The starting design is a 121-residue nanobody directed at a DUF1818 domain-containing protein from Cyanophyceae. None of these binders has been made or assayed, so every structure and every effect on binding is a prediction.

Target sequence: MGRSLKKGTGWRLGWDPDPTRTFQGLVGADDWAVELTAAEFEDFCRLLVQLADTVGSIASELMPEERIAIEAESDLVWLEIEGFPTRYSLRLLVLTQRNIEGNWQPEAVQQLVQCSHIFHKSHELPL

Starting nanobody: QVQLQESGGGLVQAGGSLRLSCAASGRIDDSIVLGWFRQAPGTEREFVAAIIRENLIKYYADSVKGRFTISIDKAKNTVYLQMNSLKPEDTAVYYCAAADLKDGSLQWAYWGQGTQVTVSS

Predicted structure:
């Protein structure tokens, strides 16, 4: 099974199942992309799903005009969403020595969450 | 039945820092959300920051993002609010609060007595 790449307007999400590769994951937007190790990619997908679930859980308690920032972190990646429950941007920091940043515009985030769900379910492995 | 006790309030100059603490006791399970609200005289109480005990996800009001950091020591059931770059507009009584995130509904049912924070120019 070879490398797969999913993409839509403003986002890309890739996975290479070859375990000998240093960087099995890829995340990006239209004009940038970064390679991630398998562990970084798994954390990205897991944390993004958790952030989206959290927005859903707290959405009814937010005033319509109230902006929020929600963040999740592992040892490898830091994610933040910012905006409104129905429309928010995403920011990534890779916390390893590479010091990589990424960001997605709100139009991309919903599909990115949906795609990350698929990878998270498919790659839910014991660590 | 959750009991909350705040500490760490005081007087500080603009640009300064304070760290608030809230010790939680009673029935503290993983679905508990711990957070901070504040209220200045003549205003409605406003949300500041919260942390979900189970997964450590944090969320912040836009007005404090980048200046305030919430954290928790799960072993002590103590939540902290590190407040940096304080402004006179941050002057308020700060309340610790707890909610249960059961069924995706968030109701802030438990409250501390409040601690005064005063930021002078």
């Amino acid at each position: 099974m070879g490398r797969s790449l999913k993409k839509g307007t403003g986002w890309r999400l890739g996975w290479d199942p070859d375990p000998t590769r240093t960087f099995q994951g890829l995340v990006g937007a239209d004009d940038w992309a970064v390679e991630l190790t398998a562990a970084e990619f798994e954390d990205f997908c897991r944390l993004l799903v958790q952030l989206a679930d959290t927005v859903g859980s707290i959405a009814s308690e937010l005033m319509p005009e109230e902006r929020i920032a929600i963040e999740a972190e592992s040892d490898l990646v830091w994610l933040e969403i910012e905006g409104f429950p129905t429309r928010y941007s995403l920011r990534l920091l890779v916390l390893t020595q590479r010091n990589i940043e990424g960001n997605w515009q709100p139009e991309a985030v919903q599909q990115l969450v949906q795609c990350s769900h698929i990878f998270h379910k498919s790659h839910e492995l014991p660590l | 039945q959750v009991q909350l006790q705040e500490s760490g309030g005081g007087l500080v100059q603009a640009g300064g820092s304070l760290r608030l603490s809230c010790a939680a006791s009673g029935r503290i399970d993983d679905s508990i959300v711990l957070g901070w609200f504040r209220q200045a005289p003549g205003t409605e109480r406003e949300f500041v920051a919260a942390i979900i005990r189970e997964n450590l996800i944090k969320y912040y009001a836009d007005s404090v993002k980048g200046r305030f950091t919430i954290s928790i020591d799960k072993a002590k059931n103590t939540v902290y609010l590190q407040m940096n770059s304080l402004k006179p507009e941050d002057t308020a009584v700060y309340y610790c609060a707890a909610a249960d995130l059961k069924d995706g509904s968030l109701q802030w049912a438990y409250w501390g007595q409040g601690t005064q924070v005063t930021v002078s120019s």

Residues are numbered sequentially along each chain, not by an antibody scheme. The nanobody lies along a target strand, with backbone hydrogen bonds from its K58 to target E71 and from its Y60 to target A69. Its CDR2 side chains I57 and Y59 reach between that strand and a helix, which CDR3 meets through L101 and L106. In the framework, K65 forms salt bridges with target E80 and E82, and D62 rests on target R67.

## Mutant 1: I57M+Y59R

In CDR2, I57 sits against target Q50, T54 and A72, and Y59 against target I58 and I70. The double mutant scores far below the starting design. The model cannot place it reliably, and either change, or both, could be responsible.

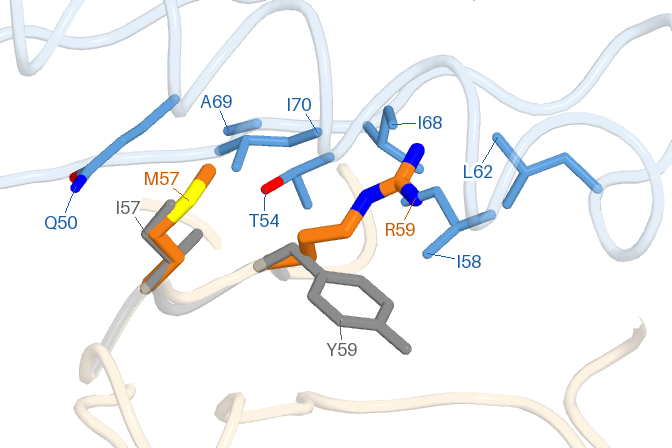
I57M+Y59R overlaid on the earlier pose near target Q50, T54, I58 and I70, with old side chains gray, new ones orange and target residues blue. The close-ups each come from a single predicted structure, whose polar contacts are dashed; the text goes by what most predictions agree on, which may be fewer bonds.

## Mutant 2: K58E

Binder K58 pairs its backbone with target E71 and lays its side chain against it. The change is predicted to be strongly deleterious, and no dependable pose emerges. Replacing a positive charge with a negative one beside a glutamate probably destabilizes the pairing.

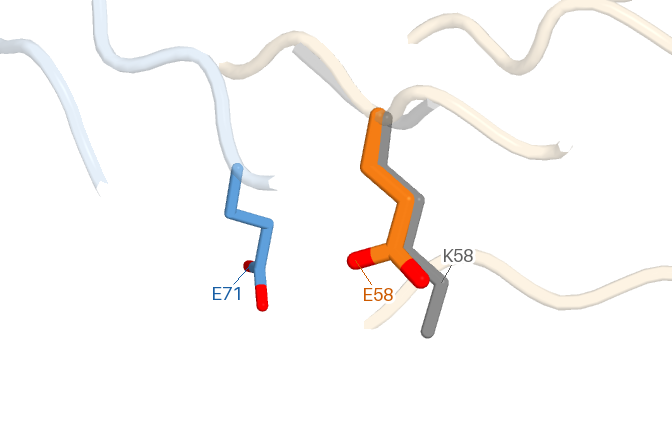
K58E superimposed on the earlier pose, beside target E71.

## Mutant 3: D100E

D100, in CDR3, has no lasting contact with the target. Lengthening it is predicted to be neutral, and the change is not kept. Glutamate makes no consistent contact either, so the extra carbon probably has nothing to act on.

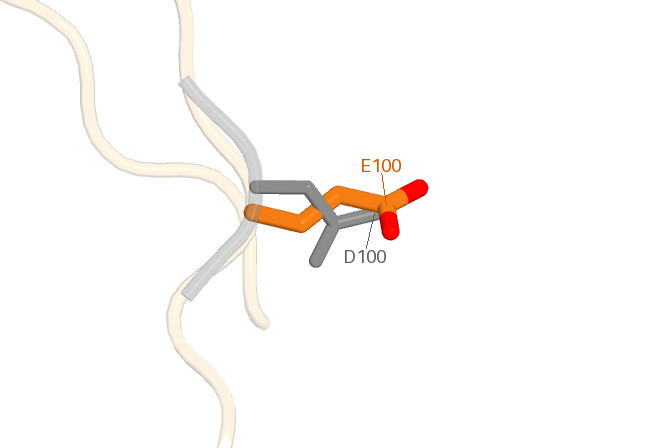
D100E, with no target residue near enough to draw.

## Mutant 4: Y59R

Here only Y59 changes, the ring that covers target I58 and I70. The mutant underperforms the starting design in silico. Arginine keeps the I70 contact and forms a salt bridge with target E66, but leaves I58, while binder D62 comes off target R67. The new charge pair apparently does not repay the lost hydrophobic cover.

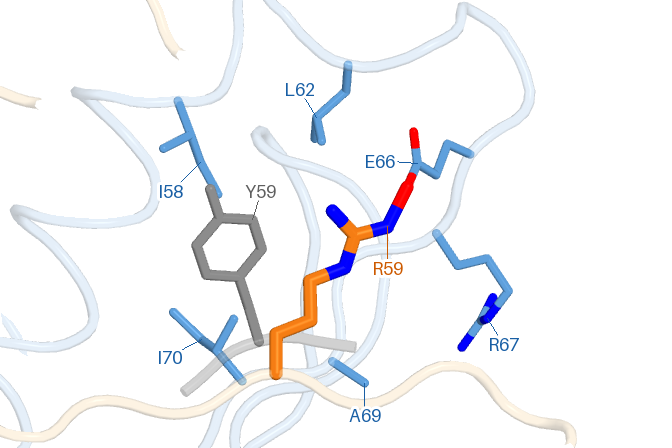
Y59R among target I58, E66, R67 and I70.

## Mutant 5: I57R

Arginine replaces the isoleucine nestled among target Q50, T54 and A72. By the model, this mutant is much less likely to bind than the starting design. Its position on the target is uncertain, perhaps because a long, charged side chain cannot reproduce the compact fit of isoleucine.

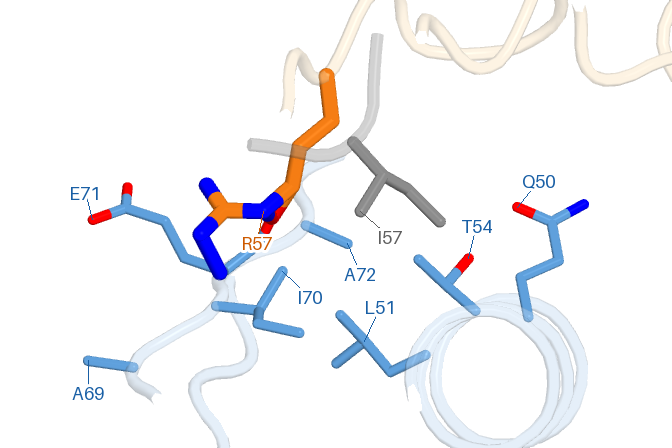
I57R near target Q50, T54 and A72.

## Mutant 6: L101V

L101 of CDR3 leans on S57 in the target helix. Valine here scores below the starting design. It no longer holds any regular contact, which suggests that it is too short to reach the helix.

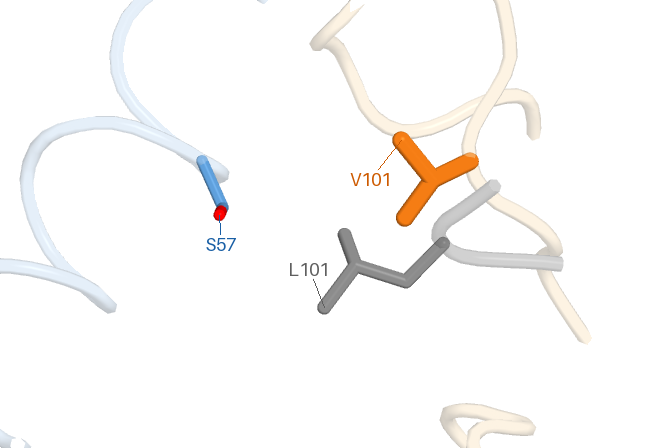
L101V and target S57.

## Mutant 7: I52T

I52, in CDR2, only grazes target T54. In silico, the mutant underperforms the starting design by a wide margin. Threonine makes no stable contact, and binder L101 also loses target S57. The isoleucine may support the neighbouring loops in a way that a smaller, polar residue cannot.

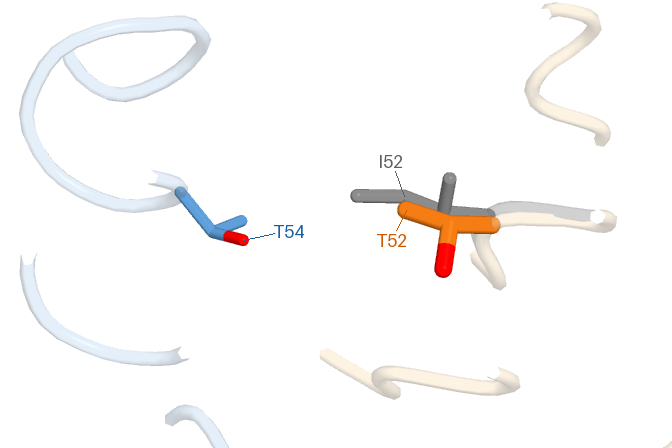
I52T and target T54.

## Mutant 8: K58G+L101F

These changes replace binder K58, which lies against target E71, and binder L101, which meets target S57. Together they are predicted to be highly deleterious. The model finds no trustworthy arrangement. Glycine removes the charge and loosens the backbone, while phenylalanine adds bulk, but their effects cannot be separated.

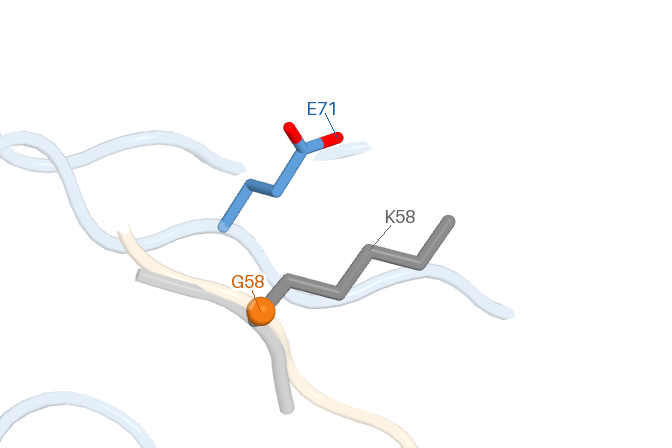
K58G mapped onto the earlier pose, next to target E71.

## Mutant 9: I57L

The isoleucine touching target Q50, T54 and A72 becomes its isomer, leucine. The mutant scores far below the starting design, with no well-defined pose. Since size and hydrophobicity hardly differ, shape is the likely cause: isoleucine branches at the beta carbon, which suits an extended backbone and may fit this niche closely.

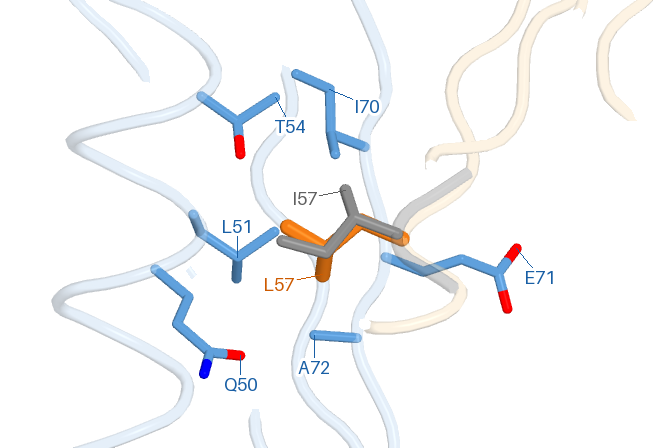
I57L surrounded by target Q50, L51, T54 and A72.

## Mutant 10: L101M

Methionine takes the place of the leucine resting on target S57. The predicted effect is neutral, so the starting design remains the best design so far. Methionine preserves the S57 contact and seems simply to do the same job.

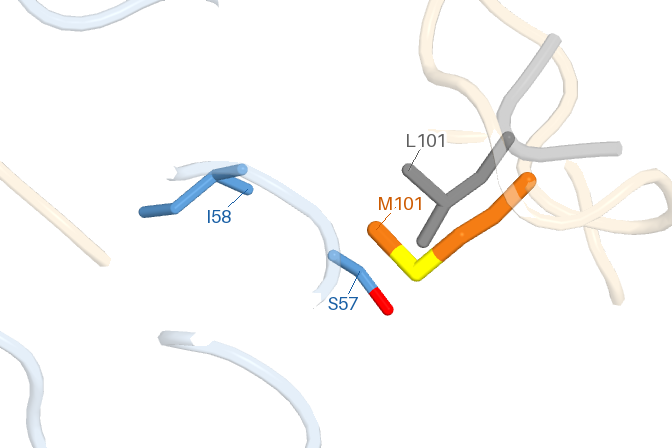
L101M with target S57 and I58.

## Mutant 11: Y59M+S105A

Binder Y59 lies over target I58 and I70, whereas S105 in CDR3 has no persistent target contact. This mutant outperforms the starting design in silico and becomes the best design so far.

M59 retains both isoleucine contacts, and A105 brushes target E61. Binder D62 gains a backbone hydrogen bond with target R67, and binder L101 reaches target I58. A flexible hydrophobic side chain at 59 may let the surfaces settle together, though neither change can be credited alone.

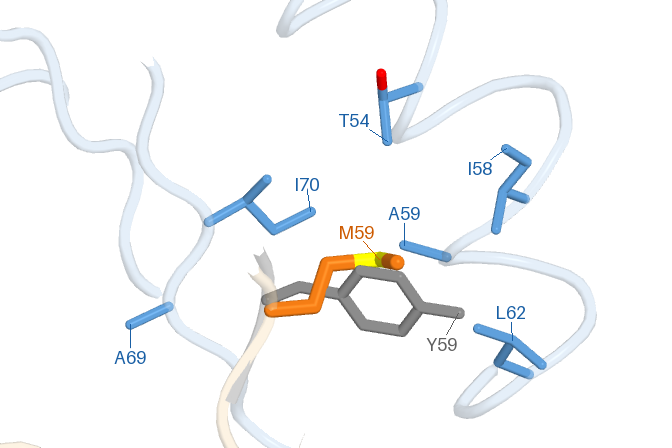
Y59M beside target T54, I58, L62 and I70.

## Mutant 12: K58Y

On the new background, tyrosine replaces the lysine paired with target E71. The mutant is far less likely to bind than the best design so far, by the model, and cannot be positioned with confidence. Tyrosine carries no negative charge, so the common thread at this position is probably the loss of lysine itself.

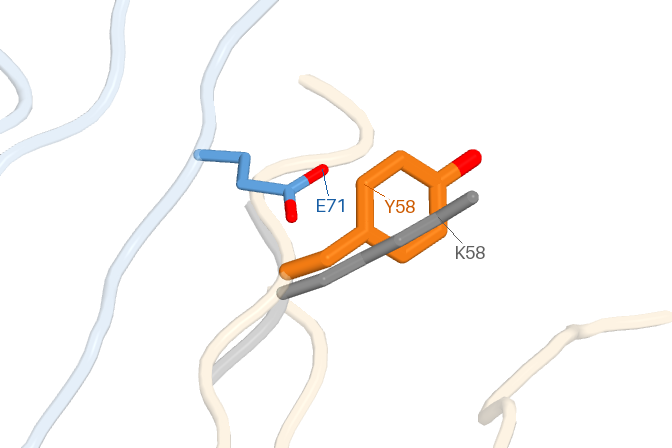
K58Y placed on the earlier pose, alongside target E71.

## Mutant 13: G104A+W108Y

In CDR3, G104 lightly touches target E61, and W108 presses against target L62. The pair scores about level with the best design so far and is not carried forward.

A104 has no regular contact, while Y108 stays on L62 and hydrogen-bonds to its backbone. Binder V33, F47 and M59 gain contacts with target L62, P64 and M63, respectively. However, M59 leaves target I58, and binder D62 loses its backbone bond to target R67. Gains and losses appear to cancel.

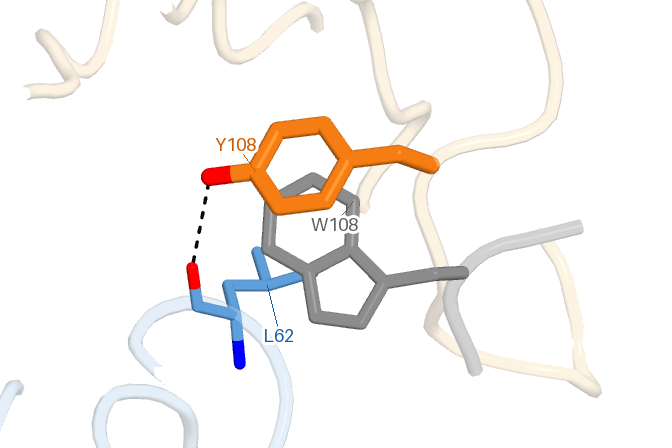
W108Y at target L62.

## Mutant 14: L106M

L106, in CDR3, contacts target I58 and E61, with a backbone hydrogen bond to the latter. The change is predicted to be beneficial, making this the best design so far.

M106 lies against target S57 and I58, and its backbone now bonds to that of S57. Binder F47 gains target I58 and I68, and M59 gains target T54. Meanwhile, binder K65 no longer rests on target E82, nor L101 on target I58. The unbranched methionine plausibly lets the hydrophobic side chains close more snugly around target I58.

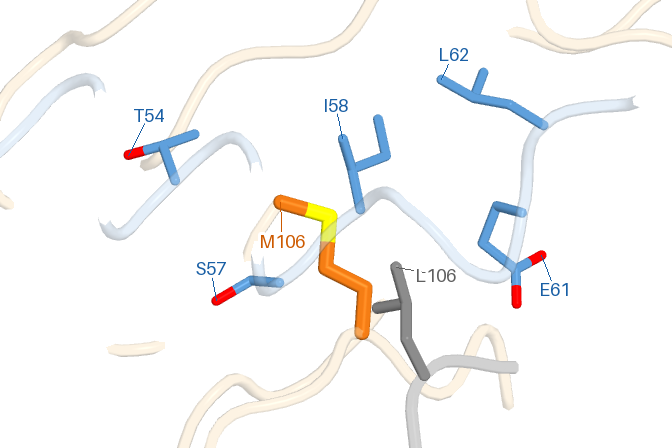
L106M along target T54, S57, I58 and E61.

## Mutant 15: L101I

By now, binder L101 only skims target S57. With isoleucine, the mutant scores above the best design so far, and the change is kept. I101 touches S57 just as lightly, and binder K58 loses its packing against target E71 while keeping the backbone bond. These contacts do not explain the gain.

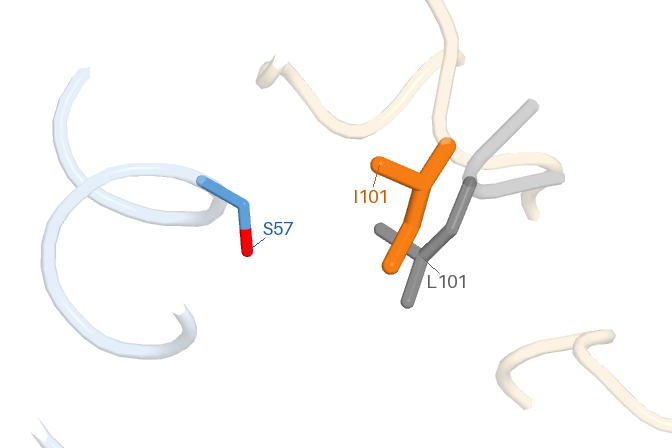
L101I near target S57.

## What the target wants

The best design overall carries Y59M+L101I+S105A+L106M. It far outperforms the starting design in silico, and its interface is modelled with confidence.

Final nanobody: QVQLQESGGGLVQAGGSLRLSCAASGRIDDSIVLGWFRQAPGTEREFVAAIIRENLIKMYADSVKGRFTISIDKAKNTVYLQMNSLKPEDTAVYYCAAADIKDGAMQWAYWGQGTQVTVSS

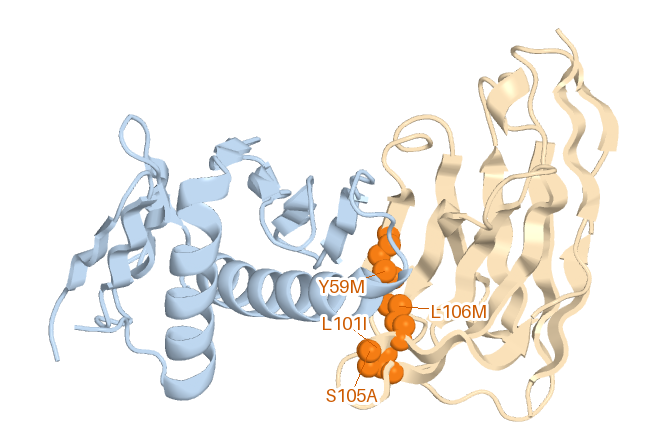
The final complex, with the target pale blue, the binder pale orange and the side chains that differ from the start as orange spheres.

The predictions favor a binder that pairs its backbone with the target's strand and the loop before it: K58 with target E71, Y60 with target A69, and D62 with target R67. Binder K65 adds a salt bridge to target E80.

Beside that pairing, they favor hydrophobic cover over target I58 and its neighbours, supplied by F47, M59 and M106, with W108 against target E61. Binder position 101 does best with a medium-sized aliphatic side chain such as isoleucine, whereas glutamate at 100 makes little difference.

The least tolerant binder positions appear to be in CDR2, where the model prefers isoleucine at 52 and 57 and lysine at 58. It disfavors threonine at 52, arginine or even leucine at 57, glutamate or tyrosine at 58, and valine at 101. It also disfavors arginine at 59, where a salt bridge comes at the cost of hydrophobic contact.